A binder for this site has to reconcile two kinds of chemistry. The surface, mostly helical, mixes nonpolar side chains that favor burial with acidic and basic ones that need water or a polar partner. The target is an HTH merR-type domain-containing protein from Streptococcus anginosus, possibly a single domain of it, and the binder is a nanobody. All structures and binding outcomes here are computed predictions, and none has been measured.

Target sequence: MTEWKTLKEVAEELGISKDLVKYHRKNLDIFQIERENGVYRVSPSGVEEIRSHLRKESYDATFEEKVMRRLHMIENQQEVIYSLLLKVLNERK

Starting nanobody: EVQLVESGGGLVQAGGSLRLSCVASGIGAILISMAWYRQPPGNERDWVATISGRKETYADSVKGRFTVSRDNAKNTLYLQMNSLEPEDTATYYCWDELSKIWGQGTLVTVSS

In silico complex, binder last:
């Protein structure tokens, strides 16, 4: 499945509200979500990312577990951004 | 420009294992976010797995059997495929999400 999906299509596929999709999109990196002409689209890996978070959020996770999961996602997003920044700086030489 | 070359495909019996490699080269080749796709005979190309930073995601059909990994020192993306099934028969492609470049593909055939 190679097709990128709108937030509405993701909501329909996962059986959740569009607002909940918007909430979980914050955990997606720049390769999992794009915005073109005001429309957000999500990659296949992005849809799977949201689906996996729905499963975890439906369990009785402790506050510490939720925080640690969010920190891990933030750290990964920073690593991706840092790698892209280094590429840009090297290309400007 | 980025070039991607897959290798490691071949014929394997059901239940067997293979490891695919995708070597990246060229200007701008950094392995920030890479994916594996596969195209079964007569079908469309389907997403298999993605590695972005340190994060790995997998299609449901391959979870627990396939592992994507990356060796940045060698500019190489790997797909370890275990417990192979005939339904895994396909041409496997690596995809660089940054440069939007496909590899040429490597054929995996799983016999029953």
């Amino acid at each position: 499945m190679t097709e990128w999906k709108t937030l509405k299509e993701v909501a329909e596929e996962l059986g959740i509200s569009k607002d909940l999709v918007k909430y979980h999109r914050k955990n997606l990196d720049i390769f999992q979500i794009e915005r073109e002409n005001g429309v957000y689209r999500v990659s296949p890996s992005g849809v799977e990312e949201i689906r996996s978070h729905l499963r975890k959020e439906s369990y009785d996770a402790t506050f510490e577990e939720k925080v640690m999961r969010r920190l891990h996602m933030i750290e990964n997003q920073q690593e991706v951004i840092y790698s892209l920044l280094l590429k840009v700086l090297n290309e400007r030489k | 420009e980025v070039q991607l070359v897959e290798s490691g495909g071949g014929l394997v019996q059901a239940g067997g294992s293979l490891r695919l490699s995708c070597v990246a080269s060229g200007i701008g080749a950094i392995l920030i976010s890479m994916a594996w796709y596969r195209q079964p005979p007569g079908n469309e190309r389907d997403w298999v797995a993605t590695i972005s930073g340190r994060k790995e995601t997998y299609a449901d059909s391959v979870k627990g059997r396939f592992t994507v990994s990356r060796d940045n020192a060698k500019n190489t993306l790997y797909l370890q495929m275990n417990s192979l099934e005939p339904e895994d028969t396909a041409t496997y492609y690596c995809w660089d999400e940054l440069s939007k470049i496909w590899g040429q593909g490597t054929l995996v055939t799983v016999s029953s």

Residues are numbered sequentially along each chain, without an antibody numbering scheme. Mutations are always in the binder, and each trial is compared with the baseline, the best design up to that point.

Problem: Trial 1 makes S52Q in the binder's CDR2 loop. How does it compare with the starting design?

Solution: It ranks far lower. S52 hydrogen-bonds to target D29 and makes a backbone hydrogen bond with target N76, whereas the mutant cannot be placed reliably. Glutamine is also polar, but its longer reach probably does not suit a spot where serine already meets its partner.

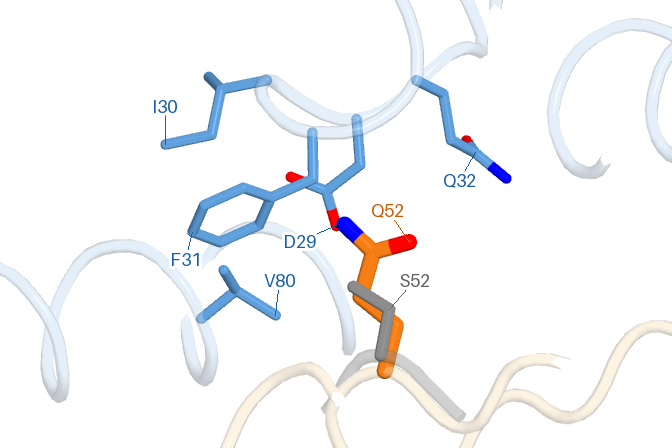
S52Q is shown near target D29, F31 and Q32, with the old side chain gray, the new one orange and target residues blue. In every panel, a dashed line is a polar contact in that particular model; the text follows the consensus of the predictions, so the two can differ.

Problem: Trial 2 changes the next CDR2 residue with G53N. What happens?

Solution: The design ranks far worse. G53 only grazes target N76, E79 and V80, yet asparagine leaves no dependable binding pose. Glycine may allow a close approach, or a backbone turn, that a side chain disturbs.

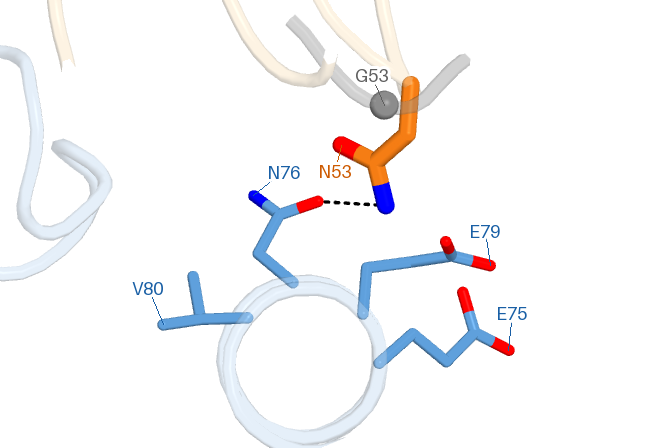
G53N is shown beside target N76, E79 and V80.

Problem: Trial 3 combines CDR1 and CDR2 mutations in I32L/S33N/G53E. Where does it rank?

Solution: It ranks lower, and its pose is uncertain. In the baseline, I32 lies against target F31, V80, S83 and L84, while S33 also touches F31. Reshaping this largely nonpolar contact could be costly, as could placing an acid near target E79, but the effects cannot be separated.

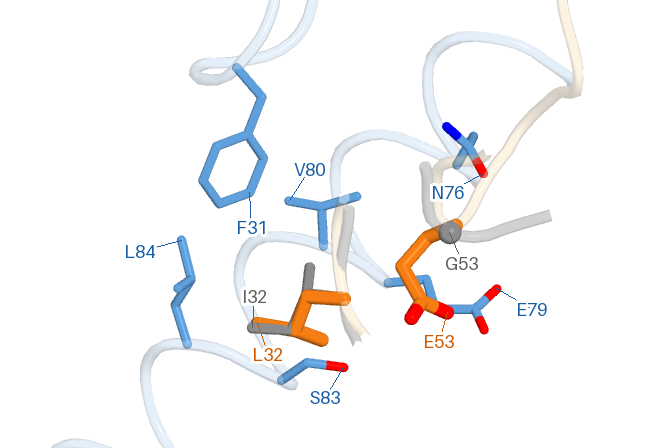
I32L and G53E are overlaid on the baseline pose near target F31, E79, V80 and L84.

Problem: Trial 4 puts G28E into CDR1. How does the ranking respond?

Solution: It stays about level, and the baseline is unchanged. G28 brushes target K87 and E91, while E28 makes a backbone hydrogen bond with K87. No salt bridge appears, so the added charge seems to contribute little.

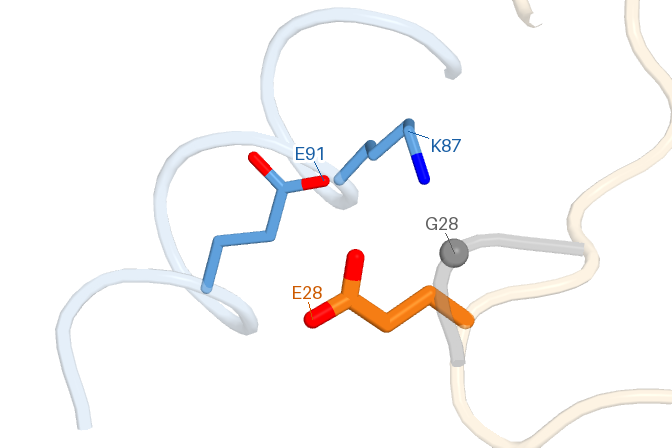
G28E is shown with target K87 and E91.

Problem: Trial 5 tests K55H in CDR2. What is the result?

Solution: The mutant ranks better and becomes the baseline. K55 forms salt bridges with target D29 and E49 and hydrogen-bonds to target Q32 and, through the backbone, N76. H55 gives these up, hydrogen-bonds to E49, and keeps lysine's packing against target E49 and M73. The contacts alone do not explain the gain, though a compact, often neutral ring may be easier to bury than a flexible cation.

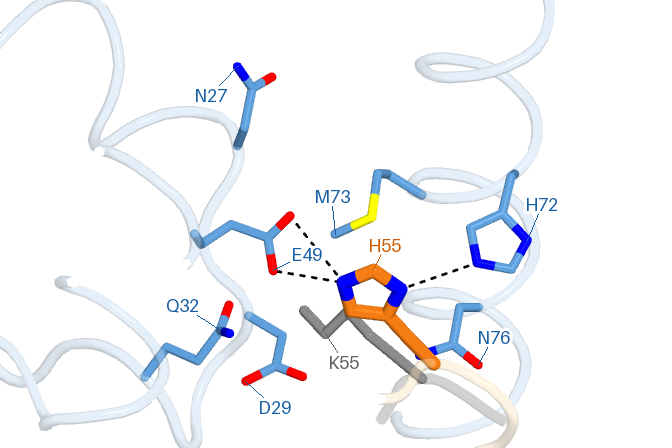
K55H is shown among target D29, Q32, E49, M73 and N76.

Problem: Trial 6 adds G28A/T57P/Y58F, spanning CDR1 and CDR2, to the H55 baseline. How does it fare?

Solution: It ranks much lower, with no trustworthy pose. In this baseline, G28 has a backbone hydrogen bond with target K87, T57 skims target Q32, S45 and E49, and Y58 skims target E48. Proline could distort CDR2 by restricting its backbone, although none of these mutations is tested alone.

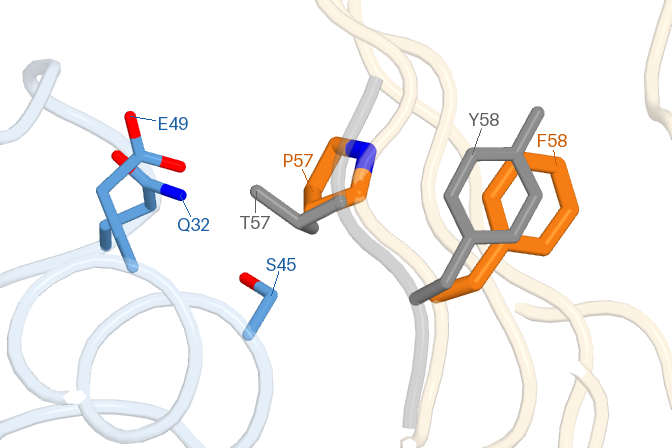
T57P and Y58F are shown near target Q32, S45 and E49.

Problem: Trial 7 returns to CDR2 with H55R. How does arginine compare with histidine?

Solution: Arginine ranks far worse. It replaces the hydrogen bond to target E49 with a salt bridge, stays against target M73, and adds packing and a backbone hydrogen bond with target N76. These contacts look favorable and do not account for the drop. Since lysine also trails histidine, a long cation seems a poorer fit here.

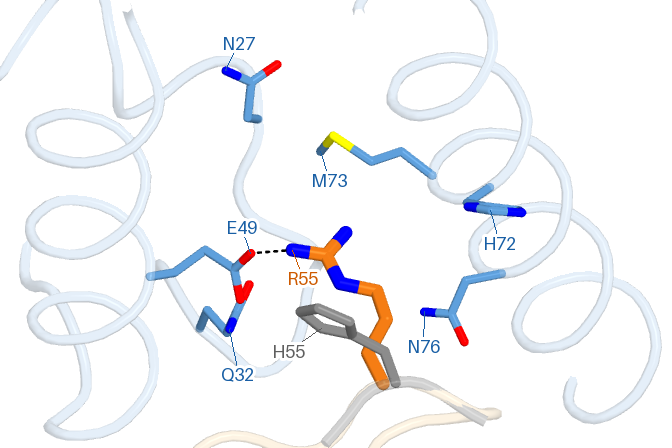
H55R is shown with target E49, M73 and N76.

Problem: Trial 8 introduces G53H in CDR2. What follows?

Solution: The variant ranks far lower. Glycine's light touch on target N76 and V80 gives way to an unresolved binding mode. A ring probably needs more room than exists this close to the target helix.

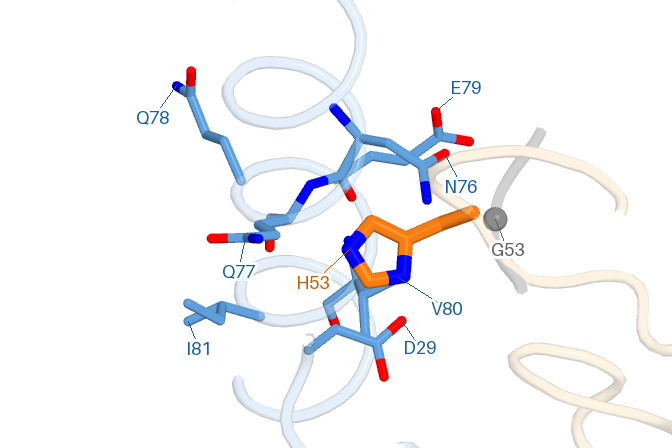
G53H is overlaid on the baseline pose near target N76, E79 and V80.

Problem: Trial 9 repeats G53N, now with H55 present. What is the outcome in this background?

Solution: Again it ranks far worse. Where glycine sits lightly against target N76 and V80, asparagine yields no convincing complex. The preference for glycine therefore holds with either lysine or histidine at binder position 55.

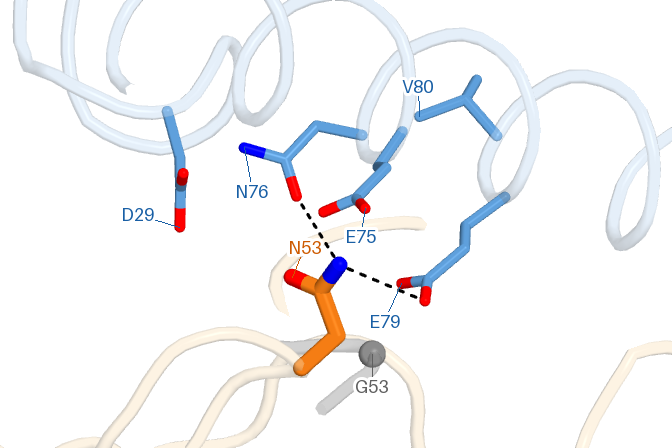
G53N is shown near target D29, N76, E79 and V80.

Problem: Trial 10 rewrites part of CDR2 with G53K/R54T/T57S. Where does this land?

Solution: It ranks much worse and has no reliable pose. The mutations remove R54, which forms a salt bridge with target E79 and a backbone hydrogen bond with target N76, and trim the lightly engaged T57. Replacing G53 might be enough to cause the drop, so the result says little about the others.

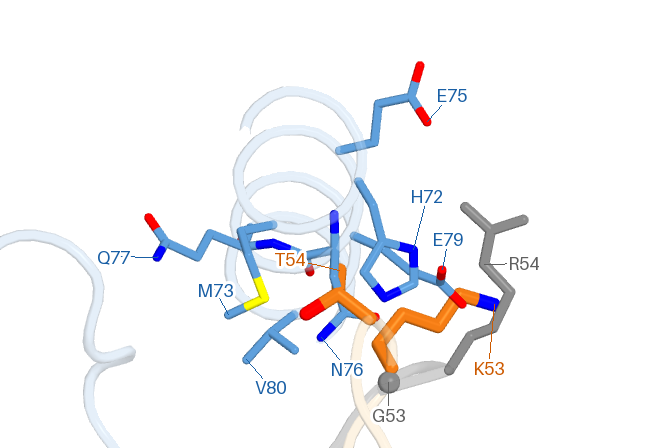
G53K and R54T are overlaid on the baseline pose beside target N76, E79 and V80.

Problem: Trial 11 pairs T50P/G53I in CDR2. How does the pair do?

Solution: It ranks far lower, and its placement is uncertain. T50 normally rests on target S45, and proline may disrupt the strand that carries it. Branched isoleucine may also crowd target N76 and V80, which G53 only grazes. Either could be responsible.

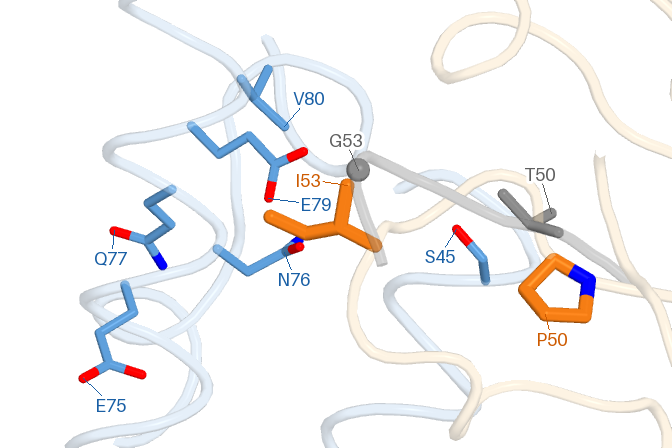
T50P and G53I are overlaid on the baseline pose with target S45, N76 and V80.

Problem: Trial 12 makes G28S/S33G/T57V across CDR1 and CDR2. What is the effect?

Solution: The design ranks higher, and all three mutations enter the baseline. S28 keeps the backbone hydrogen bond with target K87 and adds a hydrogen bond to target E91. V57 packs against target S45 and E48, where threonine makes only glancing contact, perhaps because a methyl is easier to bury than a hydroxyl.

G33 touches target F31 less than serine does. Binder S52 now meets F31 while binder L98 leaves it, and binder W102 reaches target T2. The gain belongs to the combination, since no mutation is isolated.

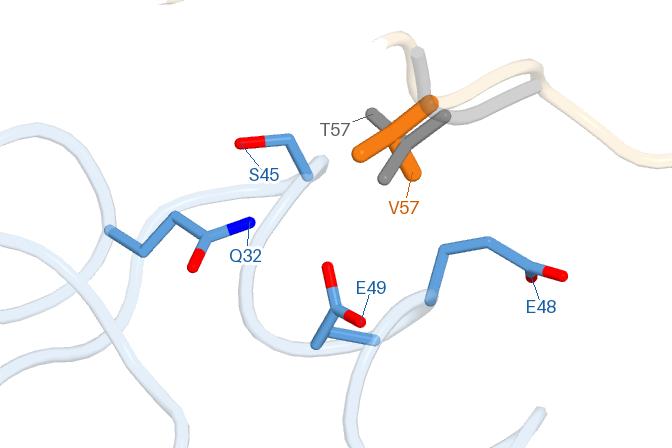
T57V is shown with target Q32, S45, E48 and E49.

Problem: Trial 13 tries K100S in CDR3. How does it rank?

Solution: It ranks far worse, with no settled pose. K100 makes only a faint contact with target W4, which does not explain so large a drop. Lysine may instead help support the shape of CDR3.

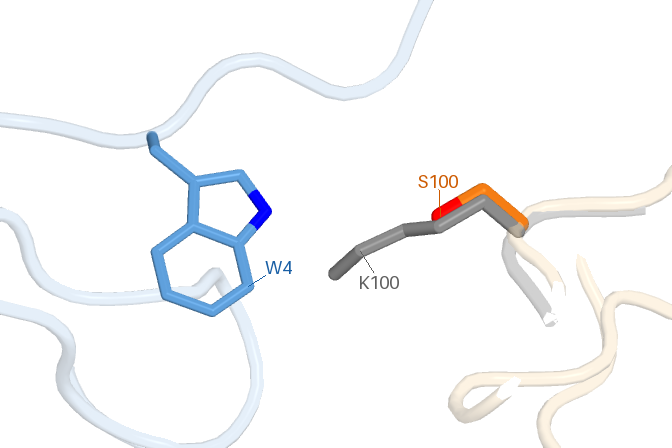
K100S is overlaid on the baseline pose beside target W4.

Problem: Trial 14 joins a CDR2 and a CDR3 mutation in E56I/S99E. What comes of it?

Solution: The pair ranks better and is carried forward. S99 has no stable partner on the target, whereas E99 forms a salt bridge with target K87. Binder position 56 makes no lasting target contact before or after. Binder I32 loses its packing on target L84, and binder S52 loses its packing on target F31. The salt bridge is a plausible source of the gain, but I56 could contribute indirectly.

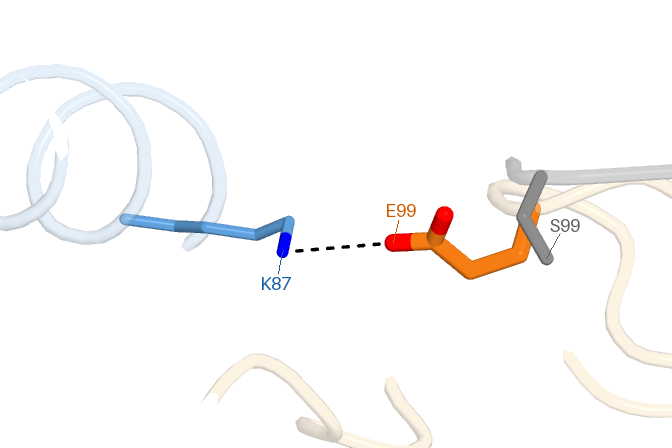
S99E is shown with target K87.

Problem: Trial 15 tests R54Q in CDR2. How does glutamine compare with arginine?

Solution: They rank about the same, so R54 stays. Glutamine preserves the backbone hydrogen bond with target N76 and the packing against target E79, and exchanges the salt bridge to E79 for a hydrogen bond. A neutral donor of sufficient length apparently serves as well as a positive charge.

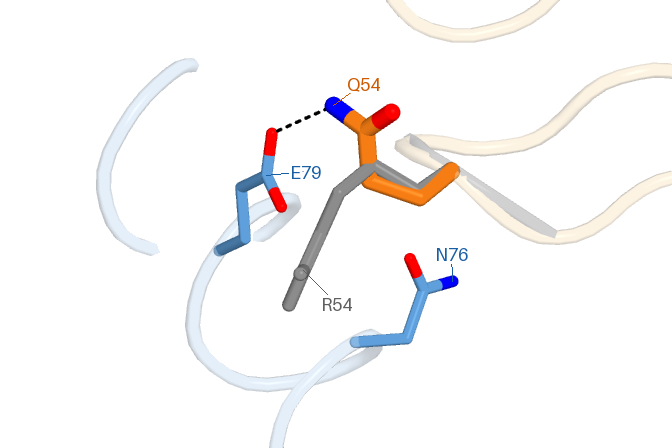
R54Q is shown with target N76 and E79.

Problem: Trial 16 places G33D in CDR1. What does that do?

Solution: The mutant ranks much lower and cannot be positioned with confidence. G33 just reaches target F31, so aspartate would probably bring a charge against an aromatic face and shed water without compensation. Serine is accommodated here in earlier baselines, which suggests a need for a small, uncharged residue.

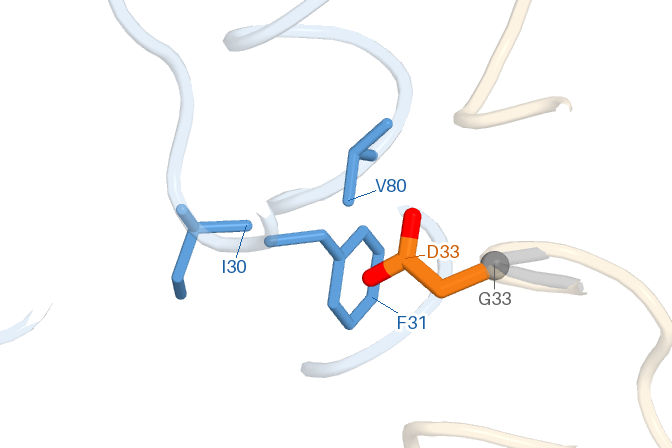
G33D is overlaid on the baseline pose near target I30, F31 and V80.

Problem: Trial 17 alters each CDR with S28R/T50K/E99F. How does it compare?

Solution: It ranks far worse, without a credible pose. F99 cannot keep the salt bridge to target K87, and R28 puts a positive charge where serine has a backbone hydrogen bond with that same lysine. K50 may be too long for threonine's place against target S45. Any of these could contribute.

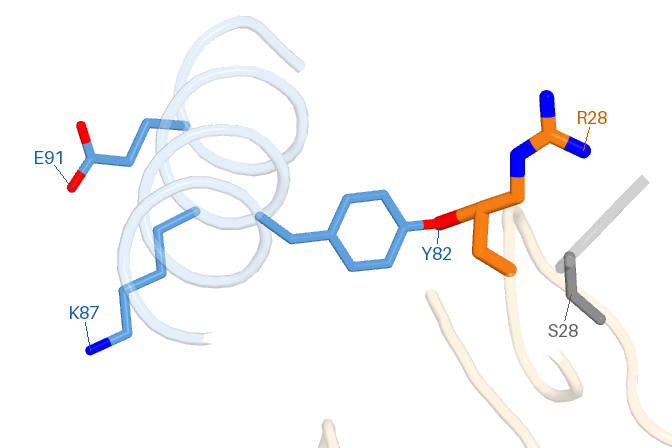
S28R is shown near target Y82, K87 and E91.

Problem: Trial 18 combines S28D/H55F in CDR1 and CDR2. Where does it stand?

Solution: It ranks far lower. D28 retains the backbone hydrogen bond with target K87 but presses against the like charge of target E91. F55 packs on target H72, M73 and N76 and loses the hydrogen bond to target E49. Repulsion is a doubtful explanation by itself, because glutamate at binder position 28 is tolerated in trial 4. The lost hydrogen bond may matter, but neither mutation is isolated.

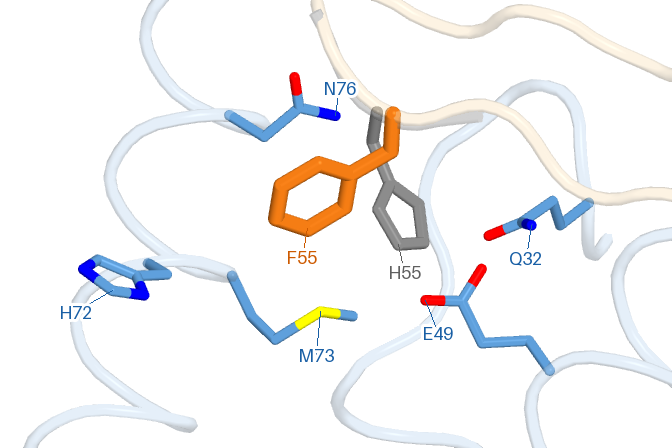
H55F is shown among target E49, H72, M73 and N76.

The best design overall comes from trial 14 and carries G28S/S33G/K55H/E56I/T57V/S99E. It ranks far higher than the starting nanobody, and its interface is predicted with confidence.

Final nanobody: EVQLVESGGGLVQAGGSLRLSCVASGISAILIGMAWYRQPPGNERDWVATISGRHIVYADSVKGRFTVSRDNAKNTLYLQMNSLEPEDTATYYCWDELEKIWGQGTLVTVSS

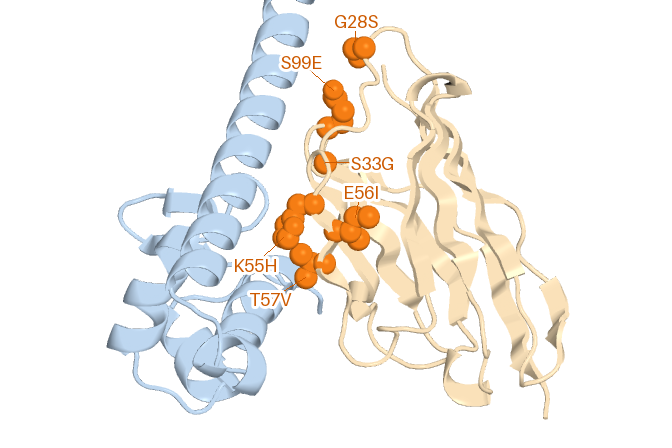
The whole final complex is shown with the target pale blue, the binder pale orange and side chains that differ from the start as orange spheres.

The predictions favor a closely fitting CDR2 for this target. That means a short hydrogen-bonding serine at binder position 52 for target D29, glycine at 53, arginine or glutamine at 54 for target E79, and histidine at 55 against target E49 and M73. Binder T50 and V57 pack at target S45, alongside framework W47, while framework K63 pairs with target E48.

On the other loops, the modelled interface uses nonpolar binder I32 against target F31 and V80, and binder L98 against target L84, with a small, uncharged residue at binder position 33. Target K87 is met by packing from binder I30 and L98, a backbone hydrogen bond with binder S28, and a salt bridge from binder E99. The support for S28, G33, I56, V57 and E99 comes only from combined mutations.

In the binder, the predictions argue against replacing G53, lengthening S52, putting a long cation at 55 or an acid at 33, and trimming K100 to serine. They favor side chains that fit the available space, and an added salt bridge does not by itself raise a design's rank.